# Side-chain swaps in a minibinder against TsaE

A phenylalanine on a target strand marks this site, with leucines further along the strand and an acidic helix nearby. The target is the tRNA threonylcarbamoyladenosine biosynthesis protein TsaE from Alphaproteobacteria. All structures here are computed, so every effect on binding is predicted, not measured.

Target sequence: MTASRFDPQPDTGLADAPFDLPDETATAHLGAALAGLLRVGDVVALRGDLGAGKTALARAIIRARVGDPIAEVPSPTFTLLQTYDGTDGLPLAHYDLYRLDRPEDVFELDFDDALASGATLIEWPDRLGPLLPRDRLDLTLTIAGPTARHAVLTASGLAWADRLKSLRA

Starting binder: NPGGRRKTYREMLRIALRIARQAMRDAGKADARVAYVAVALEGDTLIFAFNFRDSRGDVSVVVVAVRAN

The predicted pose of the binder on its target:
Amino acid sequence: MTASRFDPQPDTGLADAPFDLPDETATAHLGAALAGLLRVGDVVALRGDLGAGKTALARAIIRARVGDPIAEVPSPTFTLLQTYDGTDGLPLAHYDLYRLDRPEDVFELDFDDALASGATLIEWPDRLGPLLPRDRLDLTLTIAGPTARHAVLTASGLAWADRLKSLRA
Amino acid sequence: NPGGRRKTYREMLRIALRIARQAMRDAGKADARVAYVAVALEGDTLIFAFNFRDSRGDVSVVVVAVRAN
């Protein structure tokens, strides 16, 4: 429940954008819209409880840029990292950090190279602690029904504030 | 069984990466970057699968098994 509000400039530097996602098609649409906004150096931090749809949204973003993800090894117990060559030349890296013990171990997985060369999607971003890039998009998913989700997108830093406006259009 | 302390997940990942990167150096591909990491559990052994991708887009696969003990 939200009353109307007026946000005086320049008290914030960040913008929040809520989205209702009534079904999986809406989730796929949000993923495709985000995919269209990605640039080299972008970080999308995906937040939510287990089962909230973080992986489904990550896959929607990836599918919109590269088609269906390709599994490199069948039936693993878990996948820590997968990368994709975008059809338009924007590399994507998808990290699932659920099992990351120490933040600095992410650099053993070429994290700084991923940040420099393309866009990075991160599940369980709090495992990075202070290493989570300050200029990023945070996306928090909560369960609203069997296929329904509520998403809140938050710009950290200024790069995403204007881009979030295009998502609302 | 060397009678030593059991390895943590983190220790096993670091061992596996060191072994995998050495295999890549031995193959003349030291600059290839990690493109995929997946893990399978088998008892107290972790089986790590790595894909490395070089600047030409060539993919090399390295599989490393690391026991906790």

The 69-residue binder pairs its first strand with target residues T77 to T83, while its first helix faces target R99 to D110. Every residue numbered 70 or higher below belongs to the target, and the rest to the binder. Each mutant is made from the baseline, the best design so far.

## 1. G3R/Y36S

Loop residue G3 has no stable target contact. Y36, on the first strand, rests against target E72, V73, T79 and Q82 and hydrogen-bonds to the V73 backbone. The predicted binding verdict: worsened.

S36 keeps only Q82, and R3 finds no partner. The lost ring contacts may matter, but neither swap is tested alone.

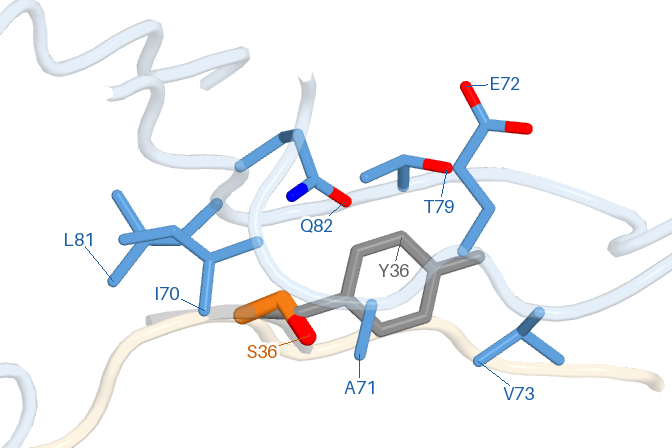
Y36S near target E72, V73, T79 and Q82, with the old side chain gray, the new one orange and target residues blue. The close-ups each come from a single predicted structure, whose polar contacts are dashed; only those that persist from model to model count as bonds in the text.

## 2. R10H/Y36A/A38Q

Helix residue R10 salt-bridges target D105 but lies near the positive R102. On the strand, Y36 has its starting contacts and A38 touches P76 and T79. Swapped into the baseline, the trio boosts predicted binding and is carried forward.

H10 hydrogen-bonds to D105 and, through backbone, to D101. A36 touches only Q82, and Q38 only T79. Relief of charge repulsion is a plausible contributor, and the tyrosine is dispensable in this combination.

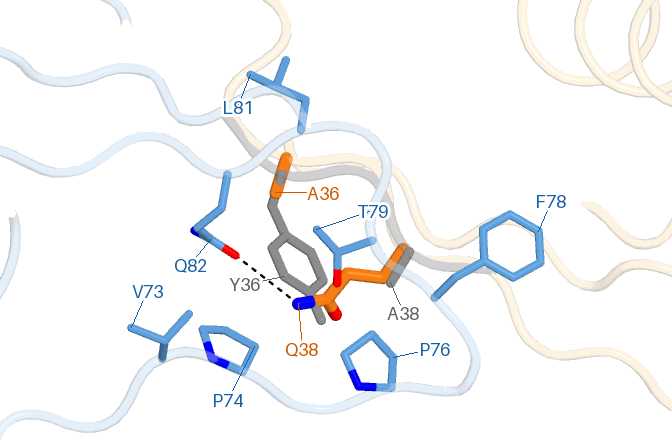
Y36A and A38Q near target V73, P76, T79 and Q82.

## 3. R21K/Q38L/R53Q

Helix residue R21 bonds to the target's E108 backbone and salt-bridges D110. Q38 touches T79, and second-strand R53 grazes D85. The mutant is predicted to associate about as readily as the baseline, which stays.

K21 keeps the backbone bond and moves its bridge to E108. L38 adds V73, L17 gains L109, and Q53 remains marginal. Lysine seems to cover much of arginine's role.

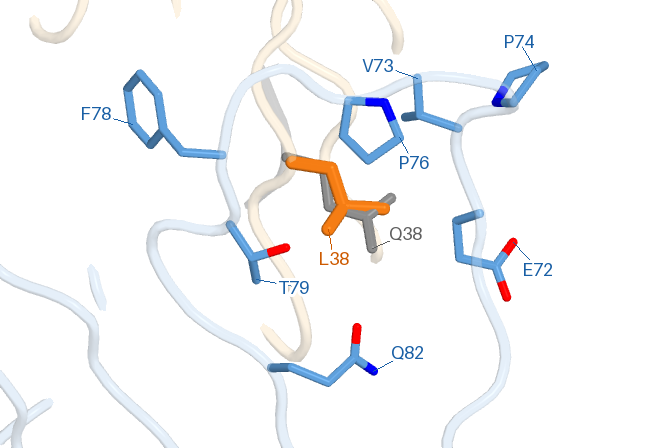
Q38L beside target V73 and T79.

## 4. H10D/L13F/R53F

H10 bonds to target D101 and D105, its helix neighbor L13 touches L80, and R53 skims D85. The computed verdict on binding: much worse.

No reliable bound arrangement emerges, so the new contacts are unknown. An aspartate facing two target aspartates may be repelled.

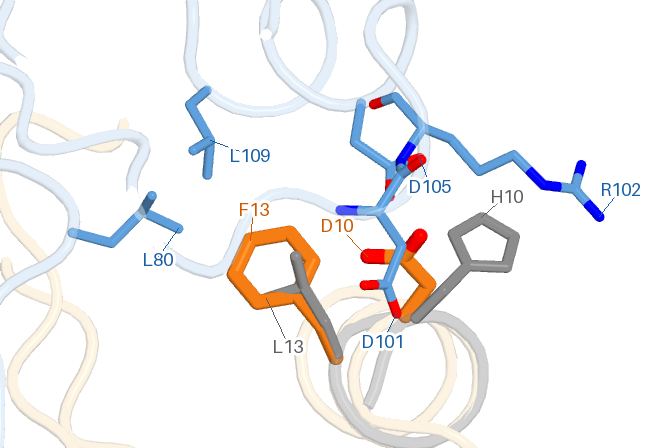
H10D and L13F overlaid on the baseline's pose, near target L80, D101 and D105.

## 5. R21Y/Q38K

R21 holds target E108 and D110, while Q38 lies against T79. Put into the baseline, these swaps severely impair predicted binding.

This mutant also cannot be placed with confidence. Removing a positive charge from the acidic patch is a possible cause, though K38 may contribute.

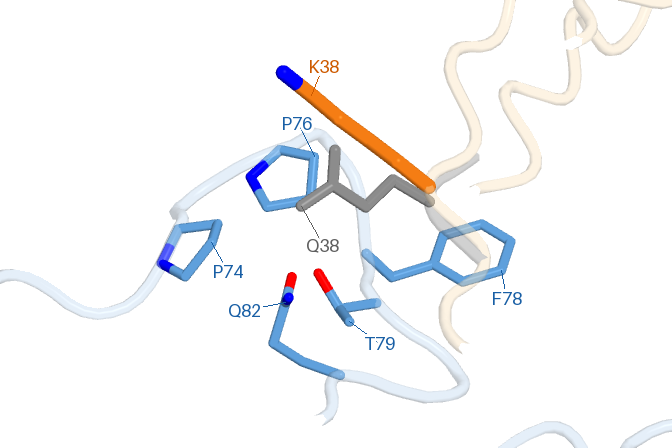
Q38K overlaid on the baseline's pose, near target P76, F78 and T79.

## 6. R33Y/A35N

On the first strand, R33 touches target D110 and salt-bridges D113, and A35 pairs backbones with T83. The mutant is expected to bind about as well as the baseline and is not kept.

Y33 makes only glancing contacts, while N35 adds a hydrogen bond to T83. Either the D113 bridge matters little or the new bond offsets its loss.

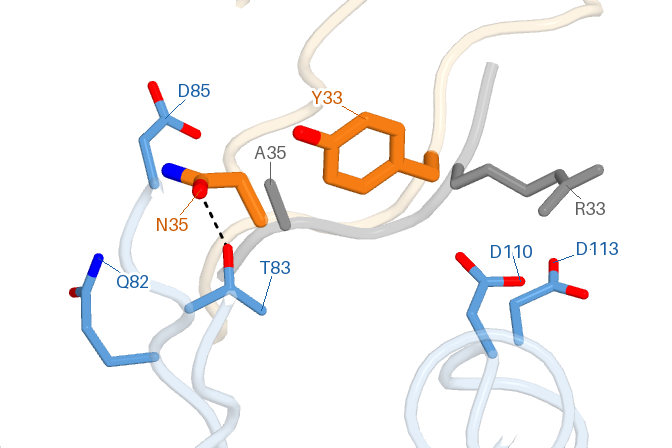
R33Y and A35N near target T83, D110 and D113.

## 7. I19T/L41E

Helix residue I19 makes no lasting target contact, and first-strand L41 just brushes T77. The predicted binding verdict: improved. Both swaps join the baseline.

E41 forms a salt bridge with target R99, while T19 stays off the interface. The new charge pair is the likelier explanation, although it is not isolated.

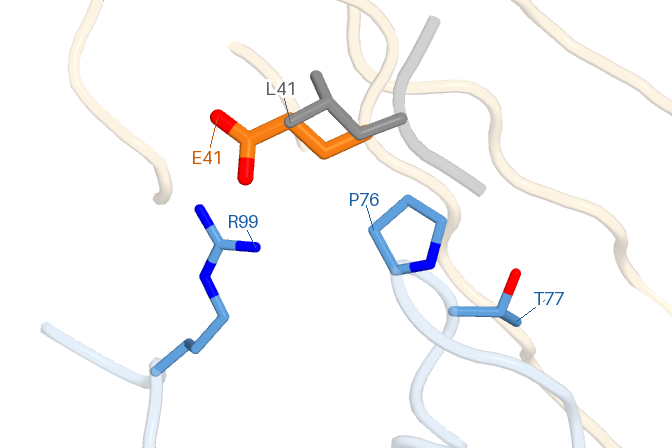
L41E with target P76, T77 and R99.

## 8. A35M/V37M

A35 pairs with target T83. V37 both pairs with and nestles against L80 and L81. Swapped into the baseline, the two methionines sharply weaken modelled binding.

Their backbone bonds survive, but M37 trades L81 packing for L109, V39 loses its packing against F78, and the E41 bridge to R99 breaks. Replacing a compact, strand-favoring valine with a long side chain may disturb the fit along the strand.

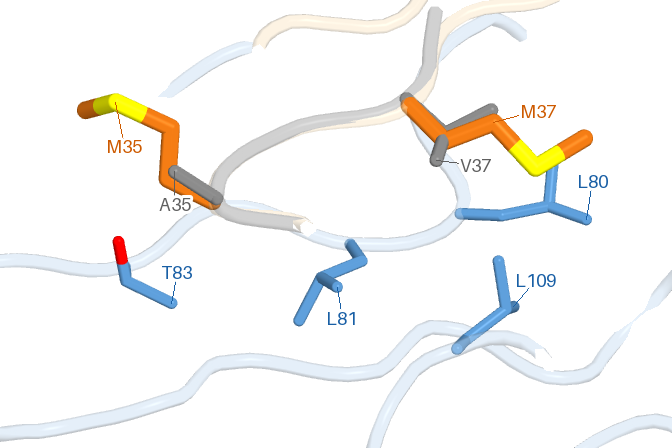
A35M and V37M near target L80, L81, T83 and L109.

## 9. Y9F/A65P

Helix residue Y9 leans on target R99, and third-strand A65 has no steady partner on the target. The mutant is predicted to associate more readily and becomes the baseline.

F9 touches F78, L80 and R99 and gains a backbone hydrogen bond to D101. P65 stays out of contact. Without its hydroxyl, the ring probably settles better into this hydrophobic patch, though an indirect effect of proline is possible.

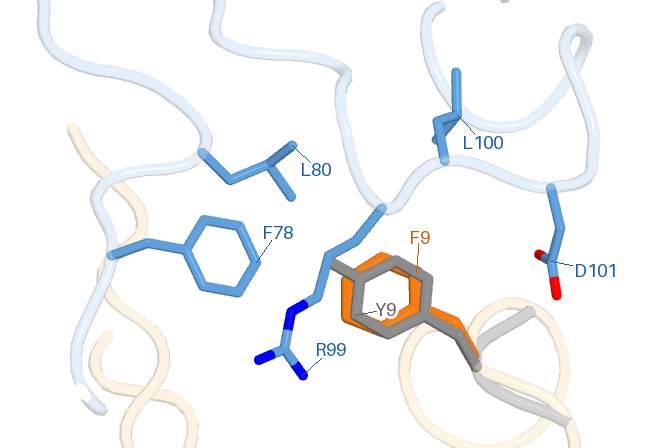
Y9F among target F78, L80, R99 and D101.

## 10. L13F/R14V/A35R

L13 contacts target L80 and D105, neighboring R14 grazes D105, and A35 pairs with T83. The computed binding verdict: steady, so the baseline stands.

F13 adds E108 and L109, V14 contacts nothing, and R35 adds a T83 hydrogen bond and a D85 bridge. These gains may be cancelled by three losses: L17 against L109, R21's bond to E108, and R33 against D110.

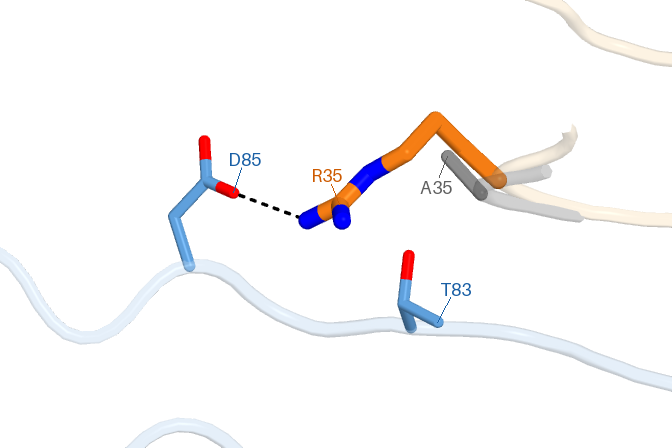
A35R with target T83 and D85.

## 11. L13F/A35R

L13 again starts against target L80 and D105, and A35 against T83, but R14 is retained. In the baseline, this pair leaves predicted binding essentially unaltered and is set aside.

F13 reaches the same residues, R35 engages T83 without bridging D85, and the same three contacts disappear. The larger ring may simply displace its neighbors, and R14 appears to matter little here.

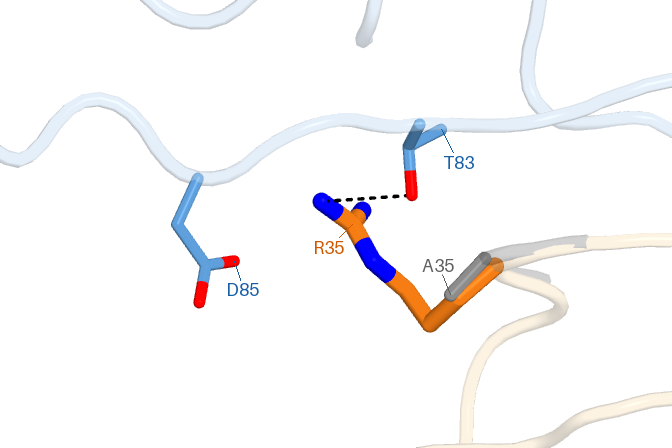
A35R beside target T83 and D85.

## 12. L17M/A35R

Helix residue L17 sits against target E108 and L109, and A35 pairs with T83. This mutant is predicted to associate less readily than the baseline.

M17 loses L109, and R35 touches I70. V34 gains packing against L109 and D110, but R33 leaves D110, A40 leaves T77, and the E41 bridge opens. Since the other A35R mutants hold steady, suspicion falls on the loss of leucine.

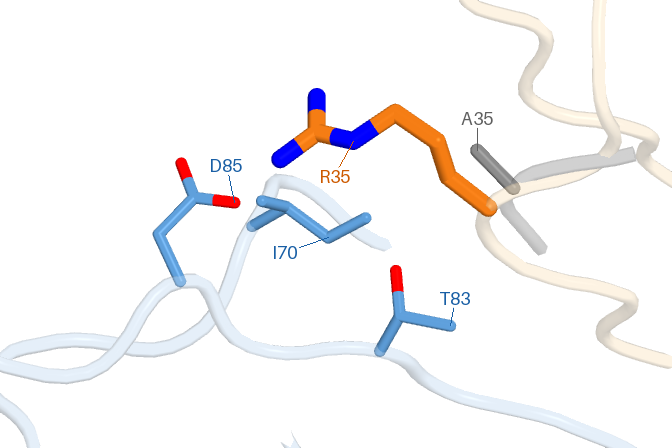
A35R near target I70, T83 and D85.

## 13. A35R/V59R

A35 pairs with target T83, while third-strand V59 has no regular target contact. The predicted binding verdict: steady, and neither swap is kept.

R35 bonds to T83 and bridges D85, R59 hardly reaches D85, and R33 slips off D110. A bridge at this edge seems to offer little net benefit.

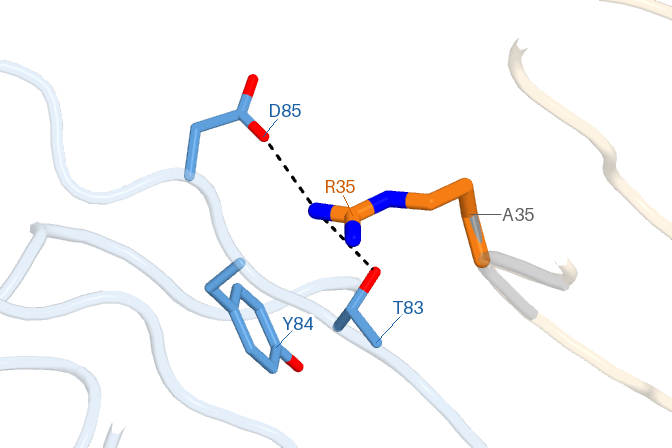
A35R alongside target T83, Y84 and D85.

## 14. H10K/V34A/V39I

H10 bonds to target D101 and D105 beside R102. On the strand, V34 touches L81 and V39 touches F78. Swapped into the baseline, the set greatly impairs predicted binding.

K10 merely touches D101, A34 shifts from L81 to L109, and I39 keeps F78 while adding backbone pairing with T77. F9 loses its D101 bond and A40 its T77 contact. Lost hydrogen bonds and renewed positive charge near R102 could explain the drop, as could either valine swap.

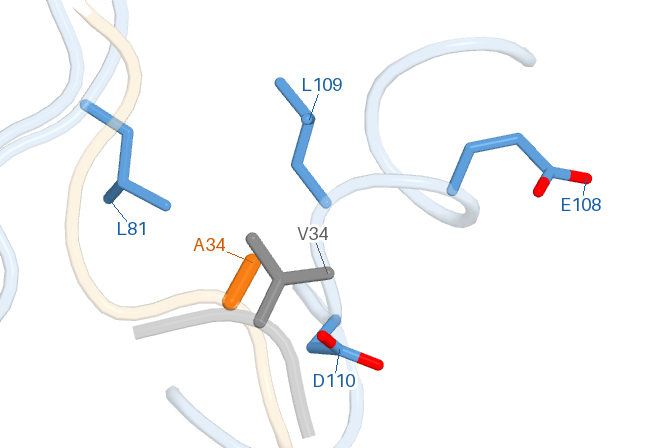
V34A near target L81, L109 and D110.

## 15. L17V/R53H

L17 contacts target E108 and L109, and R53 now only skims T83. The mutant is expected to associate less readily than the baseline.

V17 keeps E108 but misses L109, and H53 is out of contact. R33 also loses D110, and A40 loses T77. As with methionine, the result suggests that leucine's shape suits the space beside L109.

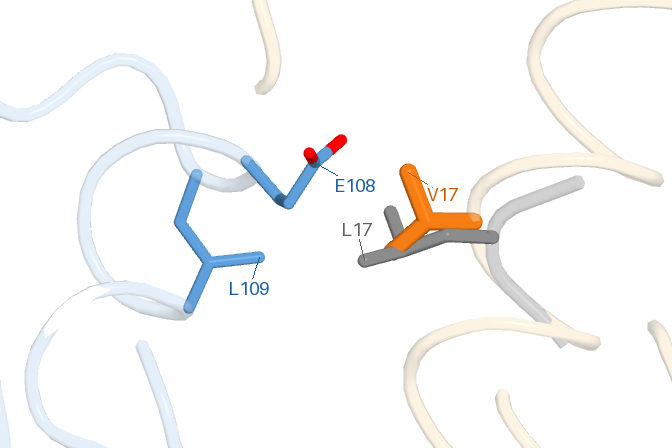
L17V facing target E108 and L109.

## 16. F9W/V37L

F9 lies among target F78, L80 and R99, and V37 rests on L80 and L81. The modelled binding verdict: worsened.

W9 retains only R99, and L37 keeps its backbone pairing but loses L81 packing. H10 loses some contact with D101 and D105, and L17 leaves L109. This patch may have little room for larger side chains.

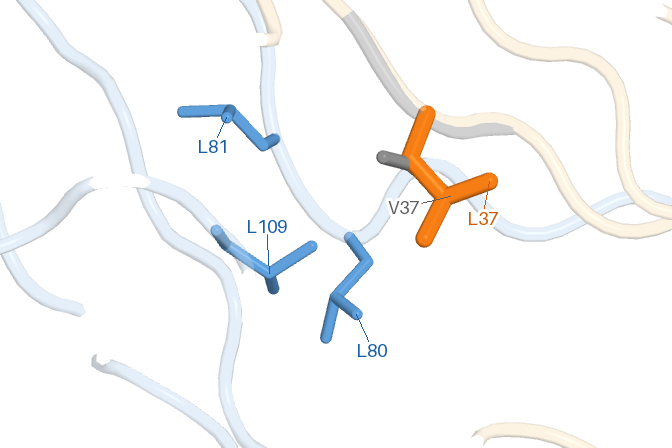
V37L among target L80, L81 and L109.

## 17. Q38E/E41R

Q38 touches target T79, while E41 pairs backbones with P76 and bridges R99. Introduced into the baseline, these swaps impair predicted binding.

E38 adds V73 and P76, but R41 makes only a backbone bond to T77, and A40 loses T77. Reversing the charge opposite R99 is the probable cost.

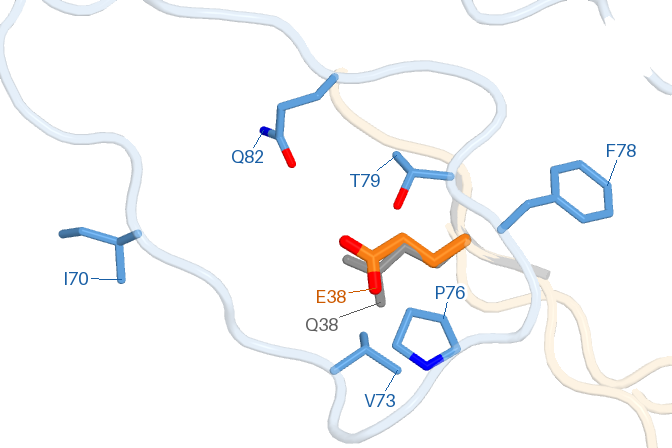
Q38E near target V73, P76 and T79.

## What the target wants

The best design is mutant 9, carrying Y9F/R10H/I19T/Y36A/A38Q/L41E/A65P. It is predicted to bind far better than the start, with a confidently modelled interface.

Final binder: NPGGRRKTFHEMLRIALRTARQAMRDAGKADARVAAVQVAEEGDTLIFAFNFRDSRGDVSVVVVPVRAN

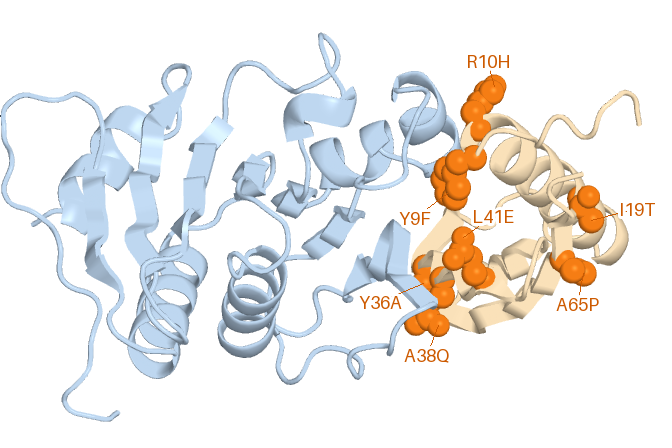
The final complex, with the target pale blue, the binder pale orange and side chains that differ from the start as orange spheres.

The predictions favor a binder strand whose positions 35, 37, 39 and 41 pair with the target backbone from T83 to P76. Compact valines at 34, 37 and 39 meet target L81, L80 and F78. From the helix, F9, L13 and L17 extend that hydrophobic contact across F78, L80 and L109.

Around this core, they favor histidine at 10 to hydrogen-bond with target D105, a positive side chain at 21 near E108 and D110, and glutamate at 41 opposite R99. Alanine suffices at 35 and 36.

Because the swaps come in groups, the cautions are inferences. The predictions disfavor extra bulk at 9 or 37, methionine or valine at 17, aspartate or lysine at 10, tyrosine at 21 and arginine at 41. Extra polar contacts to target T83 and D85 bring no net predicted gain in the combinations tried.